User: What surface of bacterial archease does this nanobody cover?

Target sequence: MGKYKILEHTADVGIEARGETLKEAFANTASGMLSIMIDPEKVGEKESYSLKVKGRDEKELLVAFLSELLYKYEVNDFLPKRVSISLLTDKELKAEVYGEKIDLKRHTIDTEIKAVTYHQLAIEKNKNWKIRVIFDI

Starting nanobody: QVQLQESGGGLVQAGGSLRLSCAASAALSSFRFIGWYRQAPGKERAAAAAAFSNGGIYAADSVKGRFTISRDNAKNTVYLQMNSLKPEDTAVYYCAARAFGGRLVSYWGQGTQVTVSS

The predicted pose of the binder on its target:
Amino acid sequence: MGKYKILEHTADVGIEARGETLKEAFANTASGMLSIMIDPEKVGEKESYSLKVKGRDEKELLVAFLSELLYKYEVNDFLPKRVSISLLTDKELKAEVYGEKIDLKRHTIDTEIKAVTYHQLAIEKNKNWKIRVIFDI
Amino acid sequence: QVQLQESGGGLVQAGGSLRLSCAASAALSSFRFIGWYRQAPGKERAAAAAAFSNGGIYAADSVKGRFTISRDNAKNTVYLQMNSLKPEDTAVYYCAARAFGGRLVSYWGQGTQVTVSS
């Protein structure tokens, strides 16, 4: 069973991500989001930054987390290759984000994501954690 | 071609406040985001704060809680309220905007100097 899969939607694109822990599932969701935008094998880990977000519950926290990655990409041209989450509570997330700035000579952006949405957003646990999130494109 | 015109920079004592303005020649809704970058002496230009078309706000860790970005859609103007200023906030502040569909910042203002004296 893979870490994530891309779901087809008319004007949107979604992913389903999994993890043995909630931290891992959150990190794999971020990896899935990057894979919508660009072939992740083209992205290195030359730089990093620290990320902290808050939310009222785990769903709000996930949306805040993914949105912050997207904003940093859009404002600072930073492609988030890997996320190492050091703290994840029901209200707060702290992480180190590894990646590099976009270089249009090396990077081809396949899809621009407009927003992380709450549409059909799910965070569920059976044996493992499963996250479903849909992005506006 | 969109033009961005900054104003409101100047000299201020540490602990003081300034409000920067950026007037755009196009509706603010035509941008994916509009905001402020700054370049301190000897440093690379870095994002300070930005307002996204979907209501999202980006603020650098160094300015969170002190800088507030806002906009007046009727005047096509974005503001940066800077409170509790520190000497390390000294920089040229650039208004910047990214068009939808673009991959990088599409438009830059000329910059306005902010100097915070100790």

Advisor: It covers a target helix carrying Y71, K72, E74, V75 and N76, and reaches a loop with I109 and E112 that leads into a strand at K114. Numbering is sequential along each chain, not by an antibody scheme. All structures and binding effects here are predicted by computation, and none is measured.

User: The first trial is I57L in the binder's CDR2, where isoleucine only grazes target Y71. What happens?

Advisor: The predicted effect is neutral, so the starting sequence remains the working design. Leucine grazes Y71 too, while binder R103 shifts from target I109 to Y73. Such a peripheral position probably cannot distinguish two similar side chains.

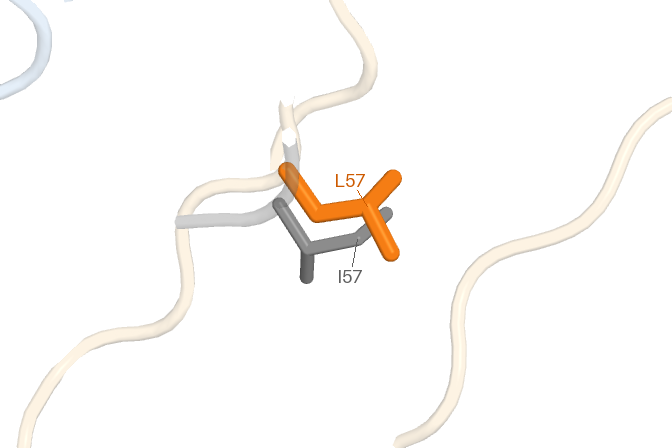
I57L, with no target residue near enough to draw; close-ups show old side chains in gray, new ones in orange and target residues in blue. Dashes in these pictures mark polar contacts in a single prediction; the text follows the consensus of the predictions, so the two can differ.

User: And Y58P? This CDR2 tyrosine rests against target K72 and V75 and hydrogen-bonds to N76.

Advisor: The modelled interface holds level, and tyrosine stays. Proline only brushes target S67 and Y71, but binder A50 now meets Y71, and binder I57 meets L70 and Y71. That repacking may offset the lost contacts.

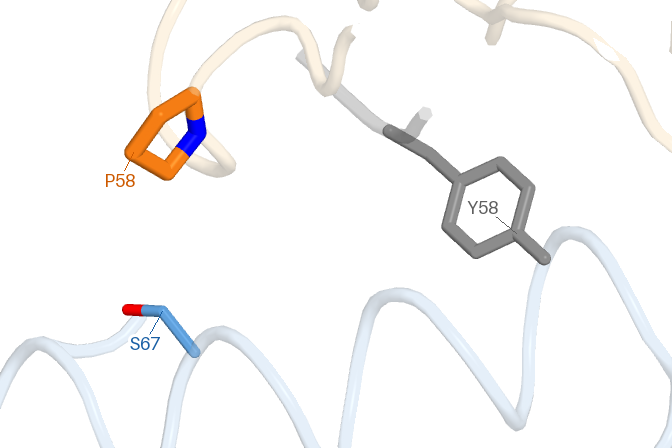
Y58P beside target S67, with the old binder laid onto the new pose.

User: What about F52R, also in CDR2? The phenylalanine lies against target Y71, E74 and V75.

Advisor: The predicted effect is strongly negative, and the edit is dropped. No reliable binding arrangement emerges. Arginine could in principle pair with E74, but a flexible, charged chain is probably a poor substitute for a ring covering Y71 and V75.

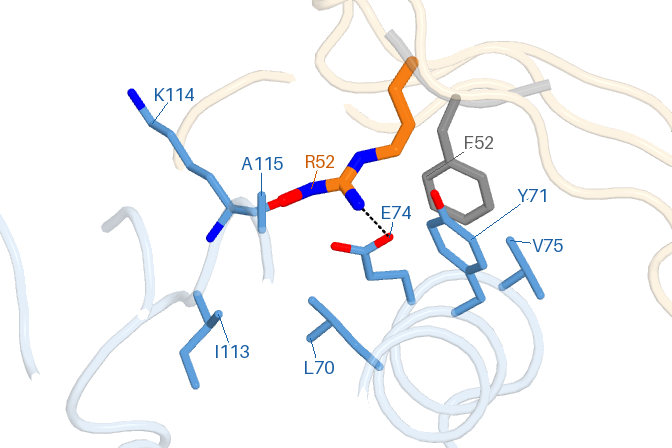
F52R among target L70, Y71, E74, V75 and I113 to A115.

User: Next come R32D and R103I together. Binder R32, in CDR1, forms a salt bridge with target E74 and a hydrogen bond to the K114 backbone. Binder R103, in CDR3, touches target I109 and pairs with E112.

Advisor: The modelled interface deteriorates sharply, leaving no dependable pose, and neither edit is kept. Aspartate would put a negative charge beside E74, a plausible cause, though this trial cannot separate the edits.

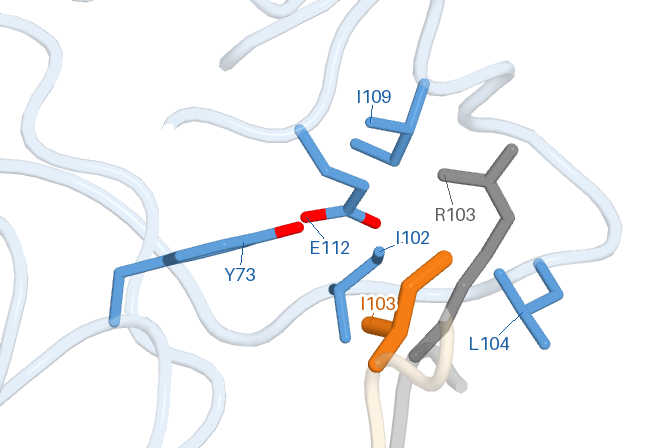
R103I near target Y73, I102, L104, I109 and E112, with the variant laid onto the earlier design's pose.

User: How about N54R with R98Y? Binder N54, in CDR2, skims target Y71 and A115, while binder R98, in CDR3, skims E74 and E112.

Advisor: The pair has a large negative predicted effect and is discarded. The binder's placement becomes uncertain. Crowding at 54 or the loss of a positive charge near the target's glutamates could be responsible.

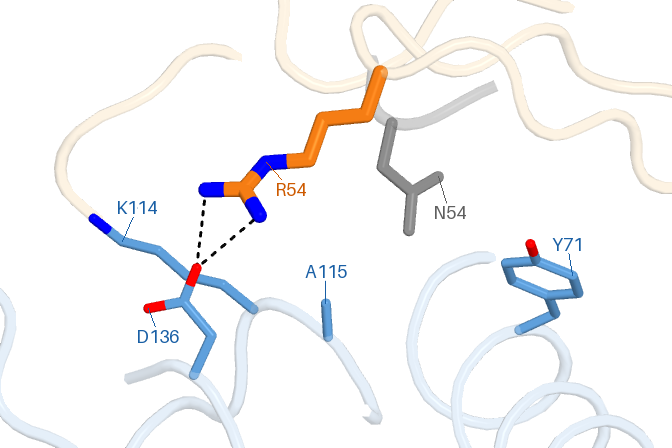
N54R near target Y71, K114, A115 and D136.

User: What does R103Y do alone, replacing the binder arginine that contacts target I109 and E112?

Advisor: The predicted effect is negligible, and the working design stands. Tyrosine keeps the I109 contact without the salt bridge to E112, suggesting that this charge pair is dispensable.

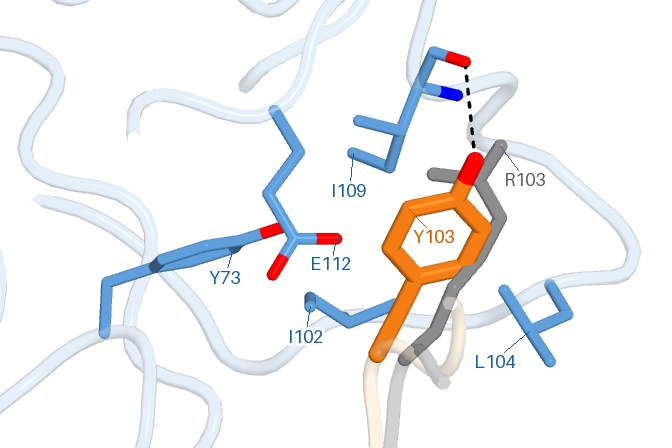
R103Y near target Y73, I102, L104, I109 and E112.

User: Now Y58L with R98E. The binder tyrosine contacts target K72, V75 and N76, and the arginine sits lightly by E74 and E112.

Advisor: Here the modelled interface deteriorates badly, and both are rejected. There is no trustworthy pose to inspect. Since 58 tolerates proline, I suspect the glutamate placed near two target acids, but neither edit is isolated.

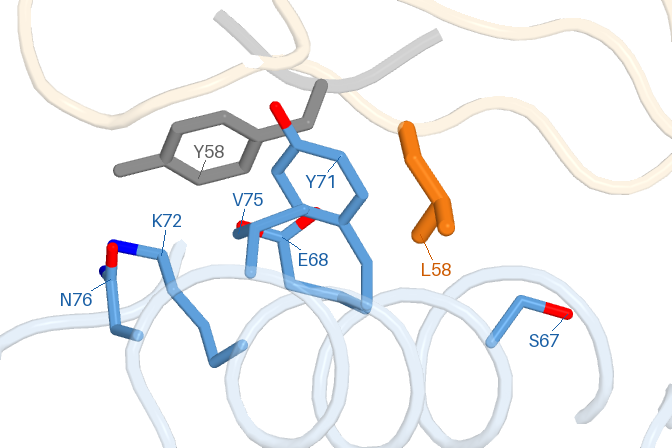
Y58L near target S67, E68, Y71, K72, V75 and N76.

User: And N54T by itself, where the binder asparagine has only glancing contact with target Y71 and A115?

Advisor: The modelled interface improves, and N54T enters the working design. Threonine just reaches target K114 and A115. Binder Y58 loses its hydrogen bond to N76 but gains contact with target E68 and Y71, while binder D61 approaches the like-charged E68. A small shift in seating may be the benefit, since threonine's own contacts explain little.

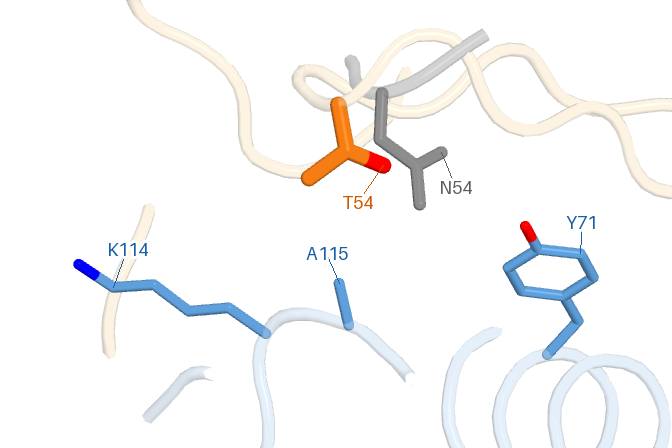
N54T beside target Y71, K114 and A115.

User: What follows from F52Y with T54D? Binder F52 covers target Y71, E74 and V75, and T54 brushes K114 and A115.

Advisor: The predicted effect is heavily negative, so F52 and T54 stay. The complex has no well-defined arrangement. Both edits add polarity, and burying either the hydroxyl or the carboxylate could be costly.

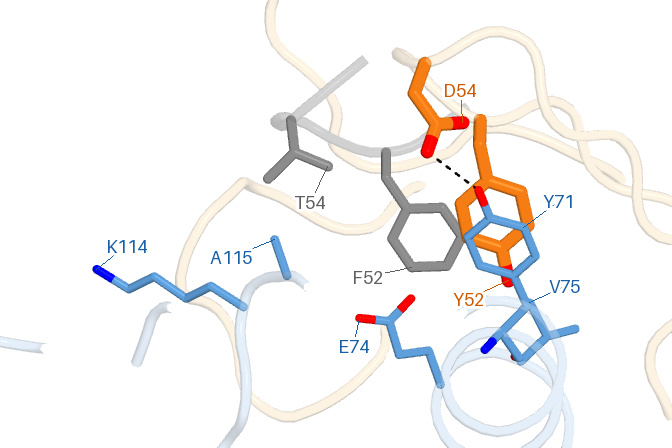
F52Y and T54D near target Y71, E74, V75, K114 and A115.

User: Then Y58E? The binder tyrosine now lies against target E68, Y71, K72 and V75, with a hydrogen bond to K72.

Advisor: The modelled interface deteriorates severely, and the edit is set aside. No convincing pose remains. Although K72 offers an opposite charge, glutamate would sit near E68 and against the nonpolar surfaces of Y71 and V75. Given proline's tolerance, the charge probably matters more than the missing ring.

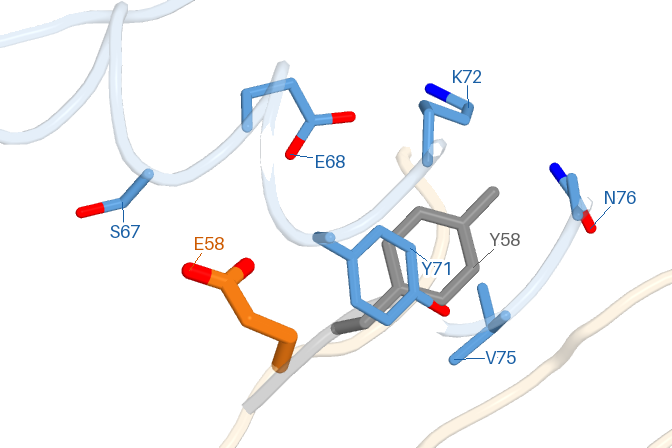
Y58E near target S67, E68, Y71, K72, V75 and N76.

User: What about R98K? In the working design, this arginine hydrogen-bonds to the target's E74 backbone and forms a salt bridge with D77.

Advisor: The predicted effect is positive, and lysine is carried forward. It keeps the backbone bond and pairs with E74 instead of D77, while binder Y58 loses its hydrogen bond to target K72. The smaller charged tip may fit E74 better, engaging both backbone and side chain.

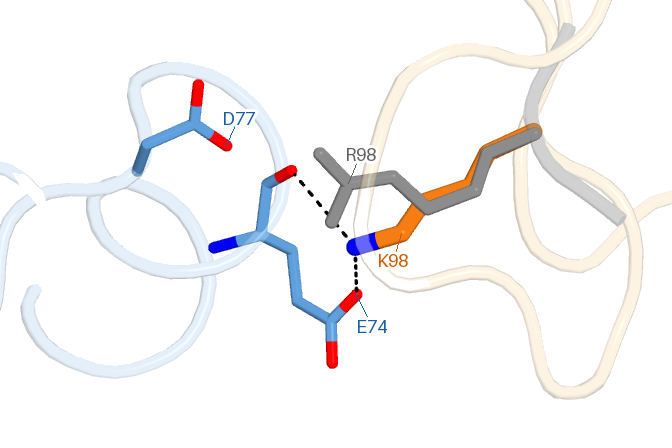
R98K with target E74 and D77.

User: And A50S in CDR2, where the binder alanine makes faint contact with target V75?

Advisor: The modelled interface deteriorates, so alanine stays. Serine touches V75 just as faintly, and the contacts don't explain the loss. Possibly its hydroxyl lacks a partner beside the valine.

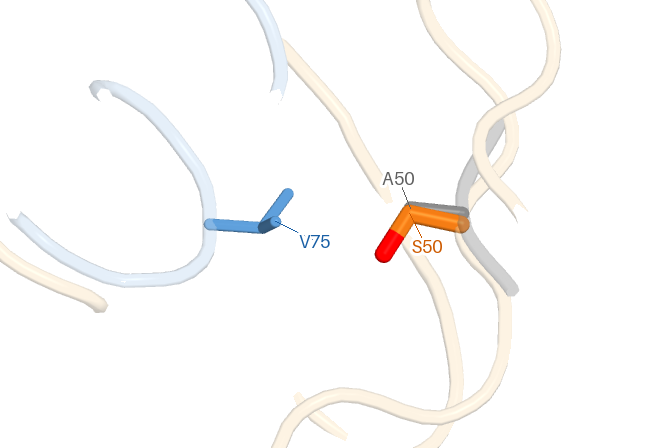
A50S beside target V75.

User: Next are T54S and I57D. Binder T54 skims target K114 and A115, and I57 skims Y71.

Advisor: Together they have a positive predicted effect, and both join the working design. Serine lightly touches target Y71, K114 and A115, aspartate still skims Y71, and binder R32 gains close contact with target E74. The smaller side chains may let the binder settle, but neither can take the credit alone.

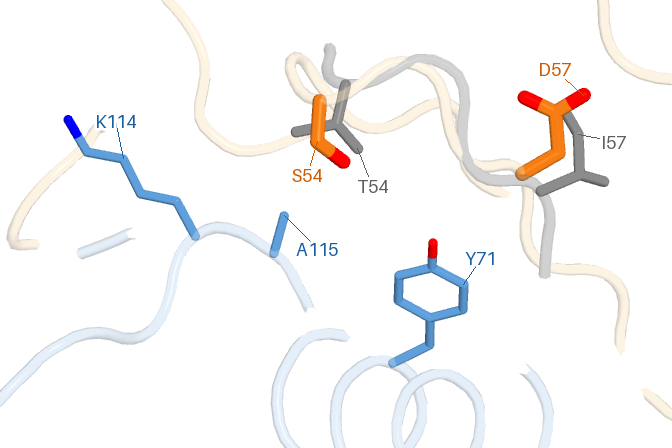
T54S and I57D near target Y71, K114 and A115.

User: What of A99P with R103Y in CDR3? Binder A99 has no steady target contact. R103 now leans on target L104 and I109 and hydrogen-bonds to the I109 backbone.

Advisor: The modelled interface is essentially unchanged, and neither is adopted. Proline also stays clear of the target. Tyrosine contacts L104, I109 and E112 without the backbone bond, while binder R32 loses its hold on target K114. Gains and losses may cancel.

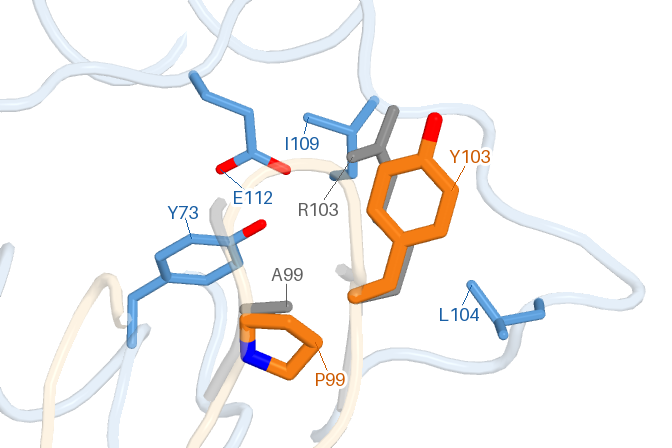
R103Y and A99P, with target Y73, L104, I109 and E112.

User: And D57Y, replacing the binder aspartate that grazes target Y71?

Advisor: The predicted effect is neutral, and aspartate remains. Even tyrosine merely grazes Y71. This position seems indifferent to size and charge, which hints that serine mattered more in the T54S and I57D pair.

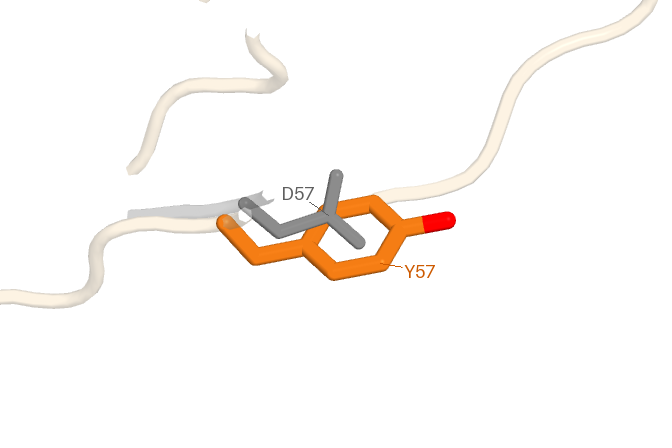
D57Y, with no target residue near enough to draw.

User: How do Y58F and R103I fare together? Binder Y58 rests on target Y71, K72 and V75. R103 contacts target L104 and I109, including the I109 backbone.

Advisor: The modelled interface improves, and the working design takes both. Phenylalanine keeps the same partners, suggesting that the hydroxyl is unnecessary. Isoleucine gives up the backbone bond but nestles against target I102, L104 and I109, a hydrophobic patch that should suit it. Either edit could drive the gain. The result also points toward R32D as the problem in the earlier pairing with R103I.

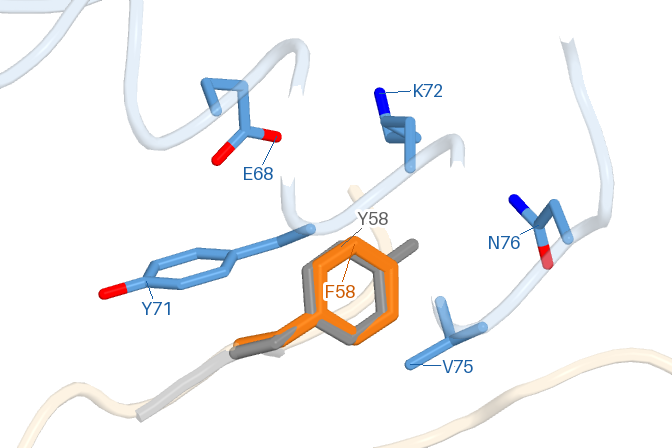
Y58F near target E68, Y71, K72, V75 and N76.

User: Now R32Y with F52L. Binder R32 lies against target E74 and K114, forms salt bridges with E74 and E112, and hydrogen-bonds to the I113 and K114 backbone. F52 still covers target Y71, E74 and V75.

Advisor: A large negative effect is predicted, and both are dropped. The binder has no reliable placement. Tyrosine cannot reproduce arginine's charged network, and leucine offers less flat surface than phenylalanine, so either loss might be enough.

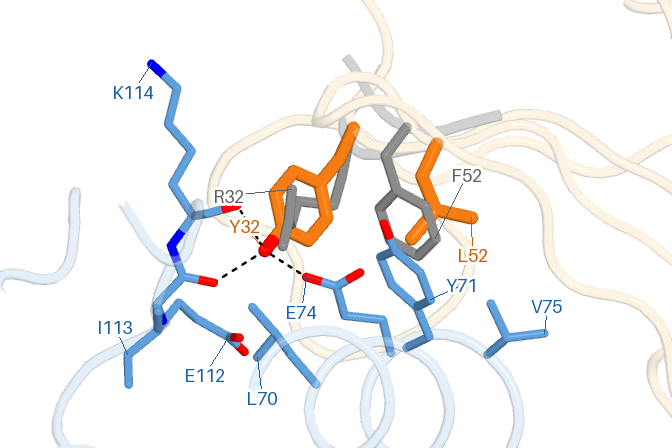
R32Y and F52L among target L70, Y71, E74, V75 and E112 to K114.

User: And F100L in CDR3, where the binder phenylalanine leans on target K114?

Advisor: The modelled interface neither improves nor deteriorates appreciably, so phenylalanine stays. Leucine makes no lasting target contact, which suggests that the ring's contact with K114 contributes little.

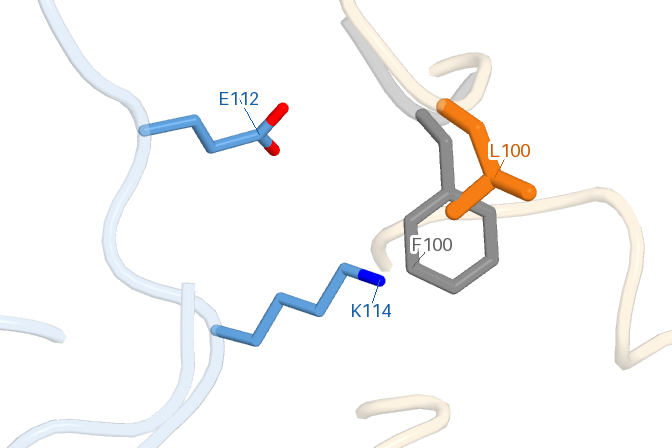
F100L near target E112 and K114.

User: Which design comes out best overall?

Advisor: The working design, carrying N54S, I57D, Y58F, R98K and R103I. Its predicted binding is far better than the start's, and its interface is modelled with confidence.

Final nanobody: QVQLQESGGGLVQAGGSLRLSCAASAALSSFRFIGWYRQAPGKERAAAAAAFSSGGDFAADSVKGRFTISRDNAKNTVYLQMNSLKPEDTAVYYCAAKAFGGILVSYWGQGTQVTVSS

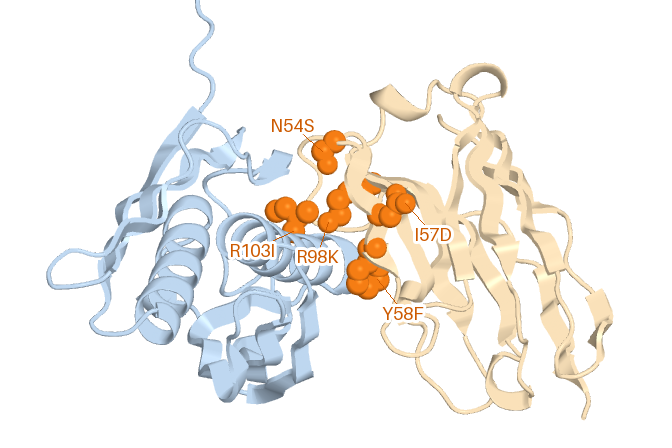
The final complex, with the target pale blue, the binder pale orange and side chains that differ from the start as orange spheres.

User: So what does this target want from a binder?

Advisor: The predictions favor nonpolar cover over the target helix around Y71 and V75. Binder F33, F52 and F58 supply it, helped by framework A47 and a hydrogen bond from framework Y37 to the V75 backbone. At the edge, binder K64 pairs with target E68.

They also favor positive charge beside target E74. Binder K98 engages its side chain and backbone, while R32 links E74, E112 and the backbone of I113 and K114, though R32 is never edited alone. Nearby, the backbone of binder G101 bonds to target E112, and hydrophobic I103 fits the patch of target I102, L104 and I109, where arginine and tyrosine are also tolerated.

Small residues are favored elsewhere on the binder: alanine at 50, and serine or threonine at 54. Position 57 is permissive, and 100 accepts leucine. The clearest things to avoid are arginine at 52, glutamate at 58 and serine at 50. On the weaker evidence of paired edits, the predictions also discourage other replacements of F52, bulky or charged residues at 54, and losing the positive charge at 32 or 98.